# Reshaping a minibinder for archaeal ribosomal protein uS8

Target, the archaeal small ribosomal subunit protein uS8: MQFDPLSDAFVRIFNAEQAGHYEVTVSPASKLLGNMLSIMQVSGYVGEYQQVEDGRGGSFRVELIGAINRCGVIKPRHSVRRTDFDKWESRYLPAQDFGLLILTTNQGIMNHHDAKKERVGGRLLAYIF

Starting binder, 63 residues: MLTEEEYRRRMRRIRRKFRELRRRFRKMKRKTPESLRRIMEERERIYEEYLRVREERRRAEAQ

Predicted starting complex, target first:
Amino acid sequence: MQFDPLSDAFVRIFNAEQAGHYEVTVSPASKLLGNMLSIMQVSGYVGEYQQVEDGRGGSFRVELIGAINRCGVIKPRHSVRRTDFDKWESRYLPAQDFGLLILTTNQGIMNHHDAKKERVGGRLLAYIF
Amino acid sequence: MLTEEEYRRRMRRIRRKFRELRRRFRKMKRKTPESLRRIMEERERIYEEYLRVREERRRAEAQ
Repeated sequence: MQFDPLSDAFVRIFNAEQAGHYEVTVSPASKLLGNMLSIMQVSGYVGEYQQVEDGRGGSFRVELIGAINRCGVIKPRHSVRRTDFDKWESRYLPAQDFGLLILTTNQGIMNHHDAKKERVGGRLLAYIF
Repeated sequence: MLTEEEYRRRMRRIRRKFRELRRRFRKMKRKTPESLRRIMEERERIYEEYLRVREERRRAEAQ
């Protein structure tokens, strides 16, 4: 029985990408997952995605384009001060400016580059590269 | 106009390019700022190719 739908979704995405599949369906289609998929799409890691009805709580069907080296959720959701991004980048990303951290902030869910620009901190959700 | 078969063929090519780029990144012995920038530039070029294919498909579906 899964405890963390977000973690399960990211594992499913990563496994499908590694297997060379052209798409993956993840559920449930939460607002949080949708916002994270939007960030991943804008940043060029996934293709199009759409919400589909599955009789339970909805799902996202996500087009995989092969651009993901690795992705996963970050546990625990560490608090990140607006001046502390460099250490978390080095912990989860292979190099500076290679890949994204995704975090929740008081201004919404955003990647760490946008959070630096807006000078806000938040809590880490995931990484992707 | 882009058929479903042509879309799948072009997407296979795009995915192969990304897979090769991922392999190149994984096998790089030294990840210097310049070598990483080259990886990111190639990634961007492949993604732009994907966007063109996606746009062509969208136009074909509008017919």

The binder lays two helices across the target. In the middle of the site, target I65 offers a nonpolar surface beside the backbone of G44, G66 and A67. Acidic target residues E48 and E63 lie toward one end, and nonpolar P94 and F98 toward the other. All structures and outcomes here are predictions, untested by experiment.

Each mutant is made from the best design so far and compared with it. Replacements always refer to the binder.

## Mutant 1: Y50F

Problem: Binder Y50, in helix 2, rests on target G47, E63 and I65 and hydrogen-bonds to E63 and the E48 backbone. What does Y50F do?

Solution: Predicted affinity is lower. The ring still meets target G47 and I65, but both hydrogen bonds disappear, suggesting that the hydroxyl helps anchor this end.

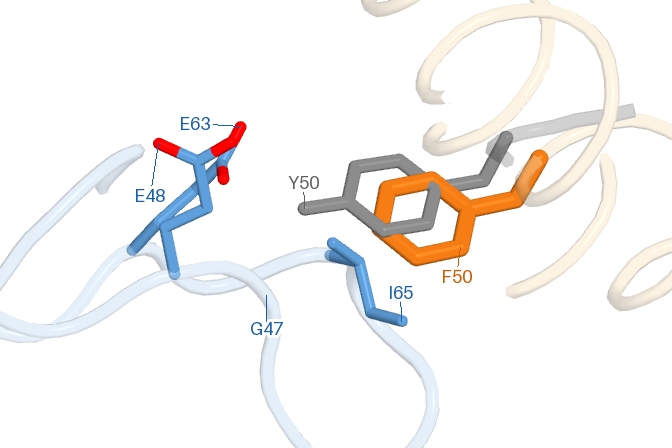
Y50F beside target G47, E48, E63 and I65, with the old side chain gray, the new one orange and target residues blue. Dashes in these pictures mark polar contacts in a single prediction; the text counts only contacts that most of the models share.

## Mutant 2: F18Y and R43Y

Problem: Binder F18, in helix 1, covers target I65, G66 and A67. Binder R43, in helix 2, touches target Y45 and hydrogen-bonds to the S43 and G44 backbone. What if both become tyrosine?

Solution: The pair is predicted to be neutral and is not kept. Binder Y18 covers the same patch, while Y43 switches to bonding with target N69 and touching F98, which binder I39 no longer contacts. Gains and losses may cancel.

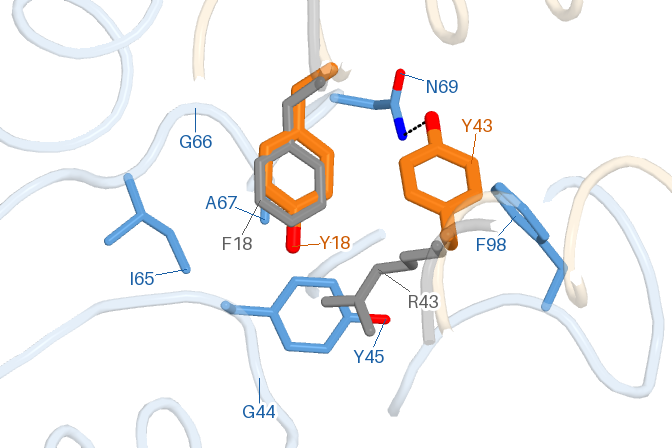
F18Y and R43Y with target Y45, I65, N69 and F98.

## Mutant 3: I14K, F18G and F25Y

Problem: Along binder helix 1, I14 grazes target I65, F18 covers target I65 to A67, and F25 meets target P94 and F98. How do I14K, F18G and F25Y fare together?

Solution: The predicted effect is strongly negative, and the binder cannot be placed reliably. Glycine removes a packing ring and tends to destabilize helices, making it a plausible but unproven cause.

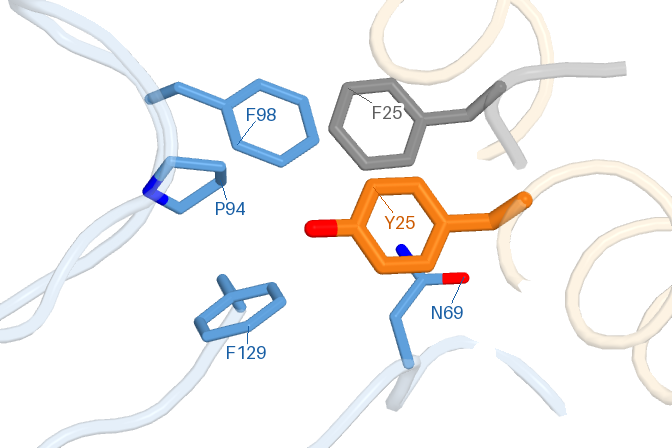
F25Y with target N69, P94, F98 and F129.

## Mutant 4: R12K

Problem: Binder R12, in helix 1, brushes target Y22. Does R12K matter?

Solution: Predicted affinity is about the same, and arginine stays. Lysine makes no lasting contact, so the original touch probably contributes little.

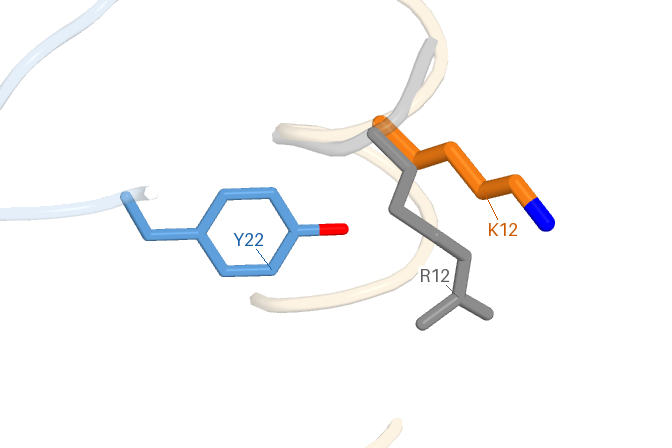
R12K near target Y22.

## Mutant 5: R22S, R43F and Y50V

Problem: Binder R22, in helix 1, touches target G66 and N69 and hydrogen-bonds to the G66 backbone. Binder R43 bonds to target S43 and G44, and binder Y50 to target E48 and E63. What follows from R22S, R43F and Y50V?

Solution: The set is predicted to be highly deleterious, leaving no dependable bound arrangement. Removing side chains that grip the target backbone is the likely reason, though their shares cannot be separated.

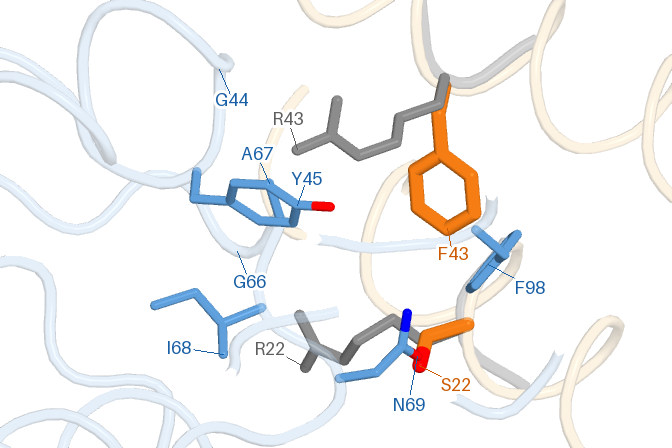
R22S and R43F, overlaid on the earlier design's pose, near target G44, Y45, G66 and N69.

## Mutant 6: R24E and Y47F

Problem: Binder R24, in helix 1, has no regular target partner. Binder Y47, in helix 2, lies against target G44 and I65 and hydrogen-bonds to the Q41 backbone. What do R24E and Y47F bring?

Solution: Predicted affinity is higher, and both replacements carry forward. Binder F47 keeps the packing without the hydrogen bond. A nonpolar ring may suit this spot, or E24 may ease repulsion in its arginine-rich helix; neither is tested alone.

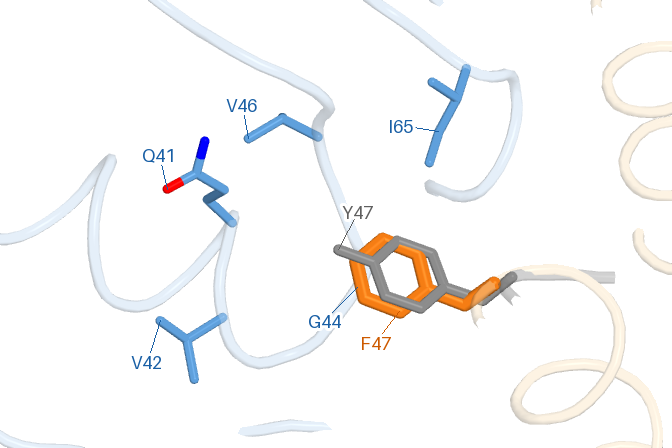
Y47F with target Q41, G44 and I65.

## Mutant 7: R15F

Problem: Binder R15, in helix 1, lies along target Y22 and I65, bonds to the L64 backbone and now forms a salt bridge with E63. How does R15F compare?

Solution: The predicted effect is negative. Phenylalanine touches target Y22, E63 and I65 but supplies neither polar interaction, which probably explains the drop. Binder Y7 also loses its bond to target E63, and binder R22 shifts from target G66 to E17 and I68.

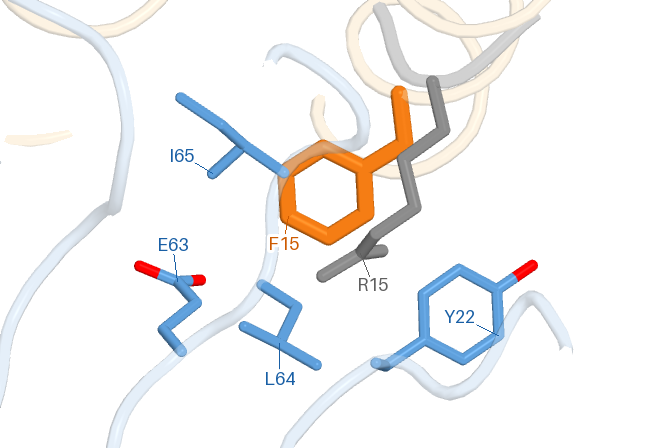
R15F among target Y22, E63, L64 and I65.

## Mutant 8: M40D

Problem: Binder M40, in helix 2, contacts target D97 and F98. What happens with M40D?

Solution: It is predicted to be beneficial and joins the best design so far. Aspartate retains only the F98 contact, and binder Y7 loses its bond to target E63. However, binder R22 gains packing against target I68, and binder R43 against target A67. The new negative charge may help position these arginines.

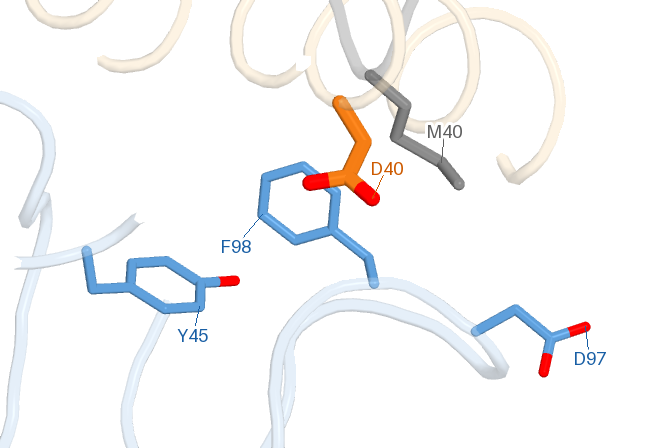
M40D beside target Y45, D97 and F98.

## Mutant 9: R15W, F25Y and I39L

Problem: Binder R15 pairs with target E63, binder F25 now meets target N69, P94, F98 and F129, and binder I39, in helix 2, leans on target F98. What is the effect of R15W, F25Y and I39L?

Solution: Predicted affinity is much lower. Tryptophan preserves the packing and backbone bond but loses the salt bridge, tyrosine keeps the same neighbors, and leucine scarcely reaches target F98. Lost charge pairing, looser packing and a poorly accommodated hydroxyl could each contribute.

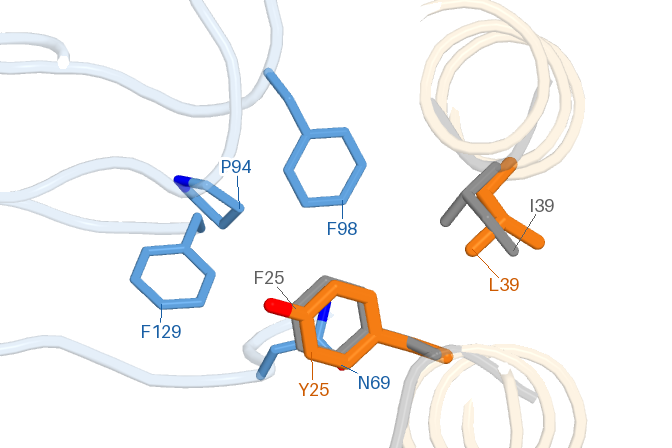
F25Y and I39L with target N69, P94, F98 and F129.

## Mutant 10: F18H and R58L

Problem: Binder F18 covers target I65 to A67, while binder R58, late in helix 2, forms a salt bridge with target E48. What do F18H and R58L change?

Solution: The predicted effect is neutral, so neither is kept here. Histidine holds the packing and adds a hydrogen bond to the target I65 backbone, and binder Y7 regains target E63. Leucine loses touch with the target, suggesting that the bridge is dispensable or compensated.

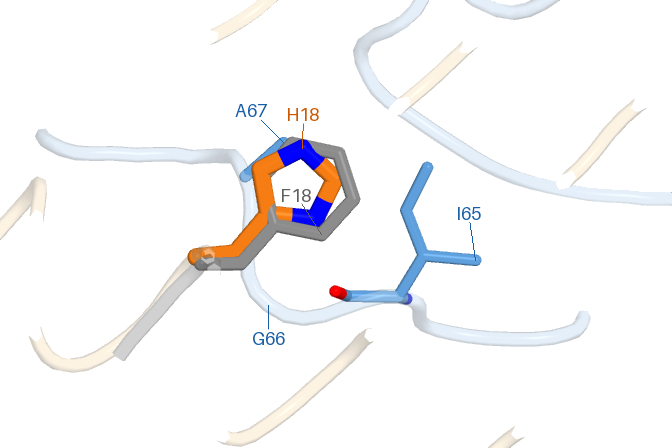
F18H against target I65, G66 and A67.

## Mutant 11: P33R

Problem: Binder P33, at the start of helix 2, makes glancing contact with target A95. How does P33R fare?

Solution: It is predicted to be severely deleterious, with no trustworthy placement of the binder. So faint a contact does not explain this; proline may instead set the geometry where the helix begins.

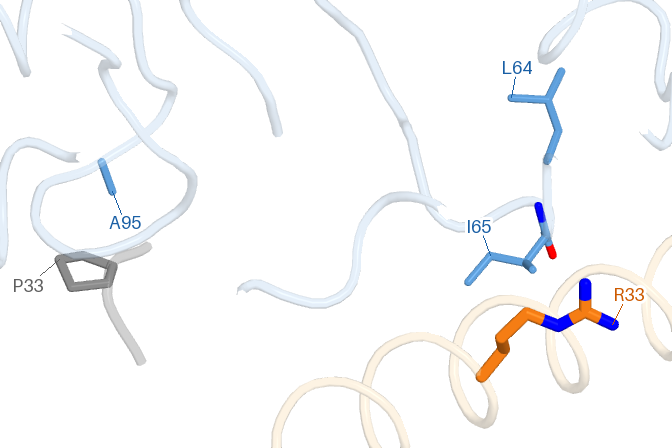
P33R, overlaid on the earlier design's pose, with target L64, I65 and A95.

## Mutant 12: Y50H, R54Y and R58I

Problem: In binder helix 2, Y50 hydrogen-bonds to target E48 and E63, while R54 and R58 form salt bridges with target E48. What results from Y50H, R54Y and R58I?

Solution: Predicted affinity is far lower. Histidine only skims the target, tyrosine touches E48 without charge pairing, and isoleucine finds no partner. The combined loss of polar bonds to this acidic patch is the likely cause.

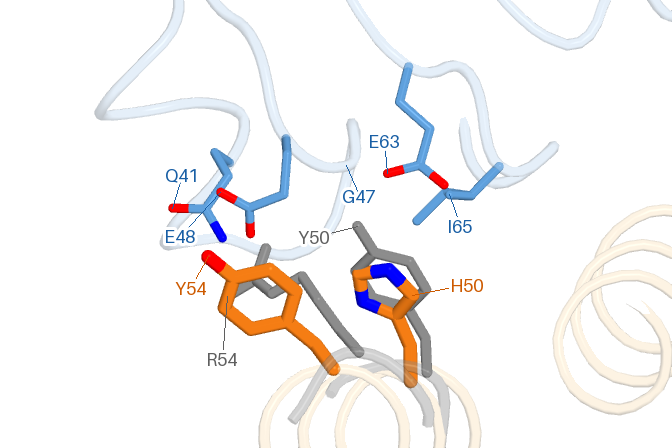
Y50H and R54Y near target G47, E48, E63 and I65.

## Mutant 13: F18H

Problem: Binder F18 sits over target I65, G66 and A67. What does F18H do alone?

Solution: Predicted affinity is essentially unchanged, and the mutant is set aside. Histidine again packs there and bonds to the target I65 backbone, while binder Y7 regains target E63. The added bonding may just repay the cost of taking a polar ring out of water.

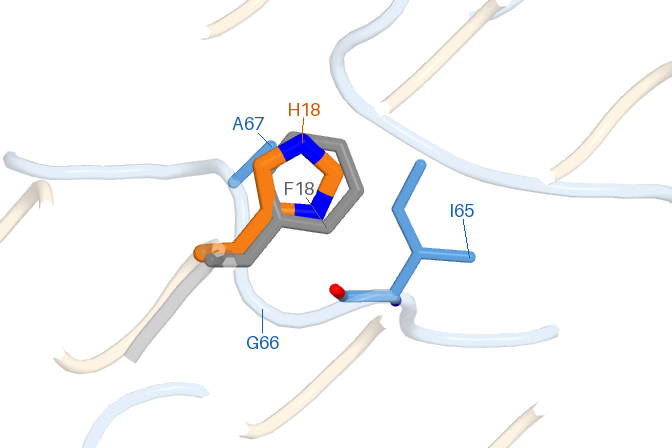
F18H with target I65, G66 and A67.

## Mutant 14: F18H, S35R and R54K

Problem: Binder F18 covers the same patch, binder S35 in helix 2 has no stable target contact, and binder R54 pairs with target E48. How do F18H, S35R and R54K perform together?

Solution: The predicted effect is positive, and all three carry forward. Histidine makes its backbone bond, binder R35 remains unengaged, and binder K54 bridges both target E48 and E63. Since F18H alone is neutral, lysine's wider pairing is an attractive explanation, although R35 or the combination may matter.

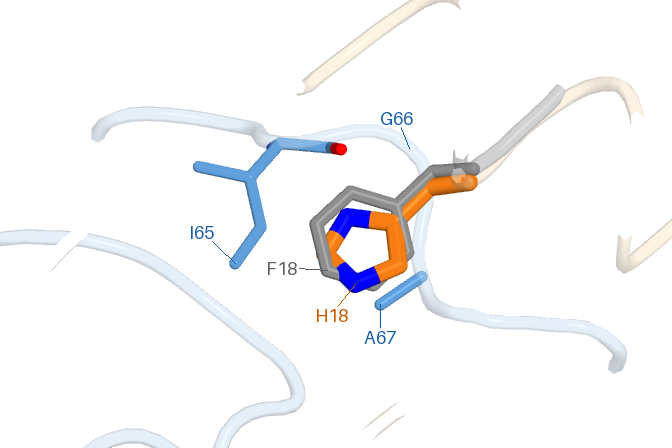
F18H over target I65, G66 and A67.

## Mutant 15: P33R

Problem: In the best design so far, binder P33 has no persistent target contact. What does P33R do in this setting?

Solution: The predicted effect is again strongly negative, and no reliable complex emerges. Contacts offer no explanation, which fits a role for proline in the binder's own shape or a disruption peculiar to arginine.

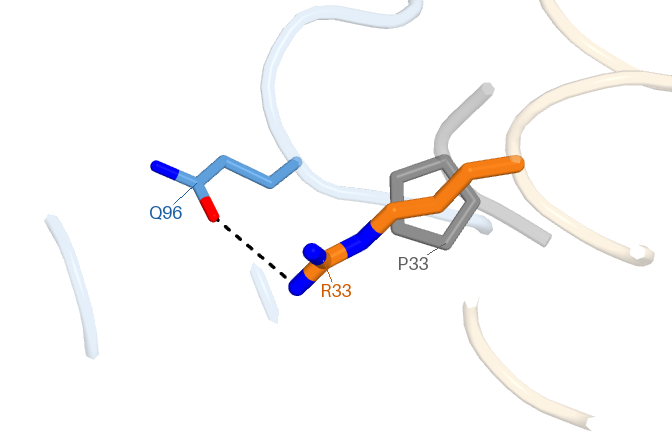
P33R near target Q96.

## Mutant 16: L2M, L21V and R30E

Problem: Binder L2 and R30 lie in loops and L21 in helix 1, none consistently touching the target. Do L2M, L21V and R30E make a difference?

Solution: The set is predicted to be neutral and is dropped. The new residues also stay off the target. Binder R43 loses a hydrogen bond to target Y45, apparently at little cost.

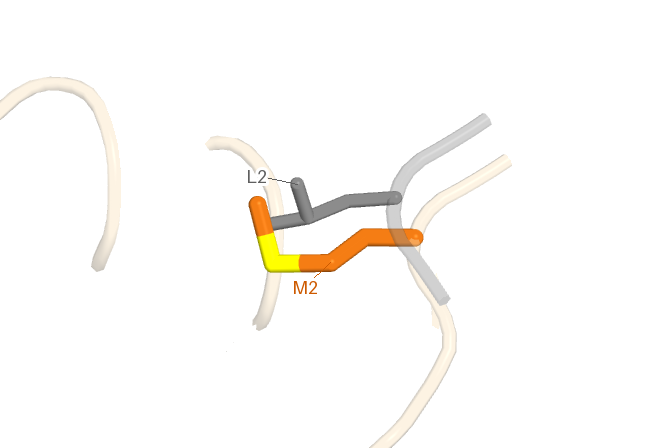
L2M, with no target residue close enough to draw.

## Mutant 17: E55A

Problem: Binder E55, in helix 2, lacks a regular target partner. What follows from E55A?

Solution: Predicted affinity holds level, so glutamate remains. Alanine makes no lasting contact either and probably preserves the helix.

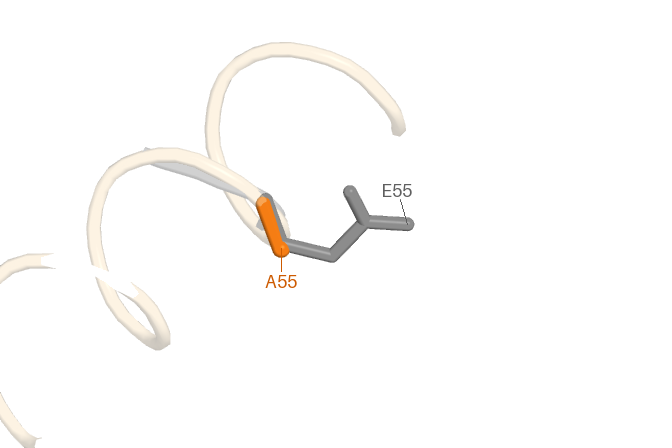
E55A, with no target residue within drawing range.

## Mutant 18: E56A

Problem: Neighboring binder E56 likewise does not engage the target. How does E56A compare?

Solution: This replacement is predicted to be neutral and is not adopted. Alanine gains no partner, and the lost charge seems unimportant to the interface.

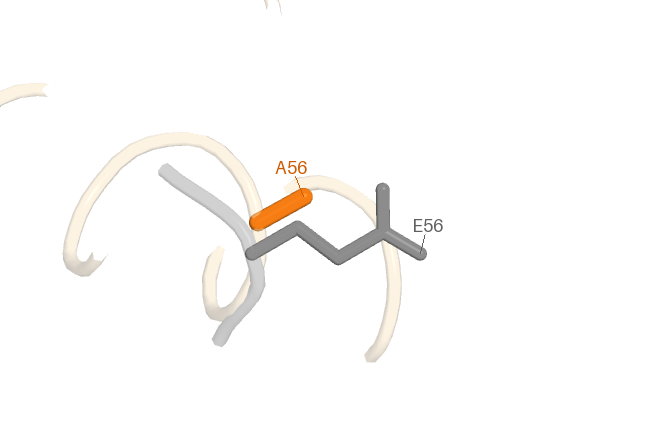
E56A, with no target residue near enough to show.

## Mutant 19: M28A and E42K

Problem: Neither binder M28, in the connecting loop, nor E42, in helix 2, keeps contact with the target. What do M28A and E42K do?

Solution: The predicted effect is negligible, and neither is retained. Both positions stay outside the interface. The bond from binder R43 to target Y45 disappears, again suggesting that it is minor.

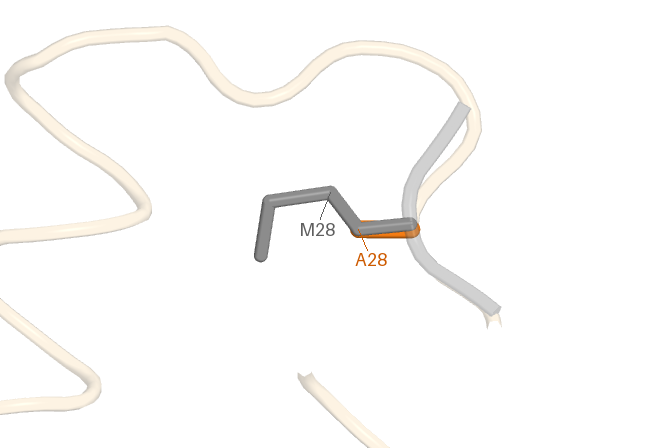
M28A, with no target residue close enough to appear.

## What this target wants from a binder

The best design overall: MLTEEEYRRRMRRIRRKHRELRREFRKMKRKTPERLRRIDEERERIFEEYLRVKEERRRAEAQ

It carries F18H, R24E, S35R, M40D, Y47F and R54K. Its interface is modelled with confidence, and its predicted affinity is far higher than that of the starting binder.

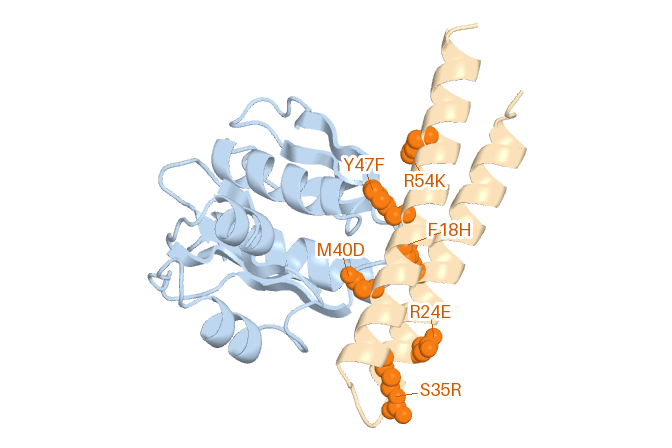
The final complex, with the target pale blue, the binder pale orange and side chains that differ from the start as orange spheres.

Around target I65, the predictions favor rings at binder positions 18, 47 and 50. Position 18 accepts phenylalanine, histidine and apparently tyrosine, and 47 does well as phenylalanine. Position 50 prefers tyrosine, with its hydrogen bonds to target E48 and E63.

At that acidic patch, the predictions favor positive side chains: arginine at binder 15, which combines packing, a salt bridge and a backbone bond, and lysine at 54, which reaches both glutamates. Binder R22 and R43 hold the target backbone, perhaps helped by aspartate at 40. At the other end, nonpolar binder F25, L36 and I39 gather around target F98.

The predictions argue against aromatic replacements for binder R15, removing the Y50 hydroxyl, stripping several polar anchors at once and, less certainly, glycine at 18. Most tested positions outside the interface tolerate change, but arginine in place of binder P33 is strongly disfavored, even though that proline hardly meets the target.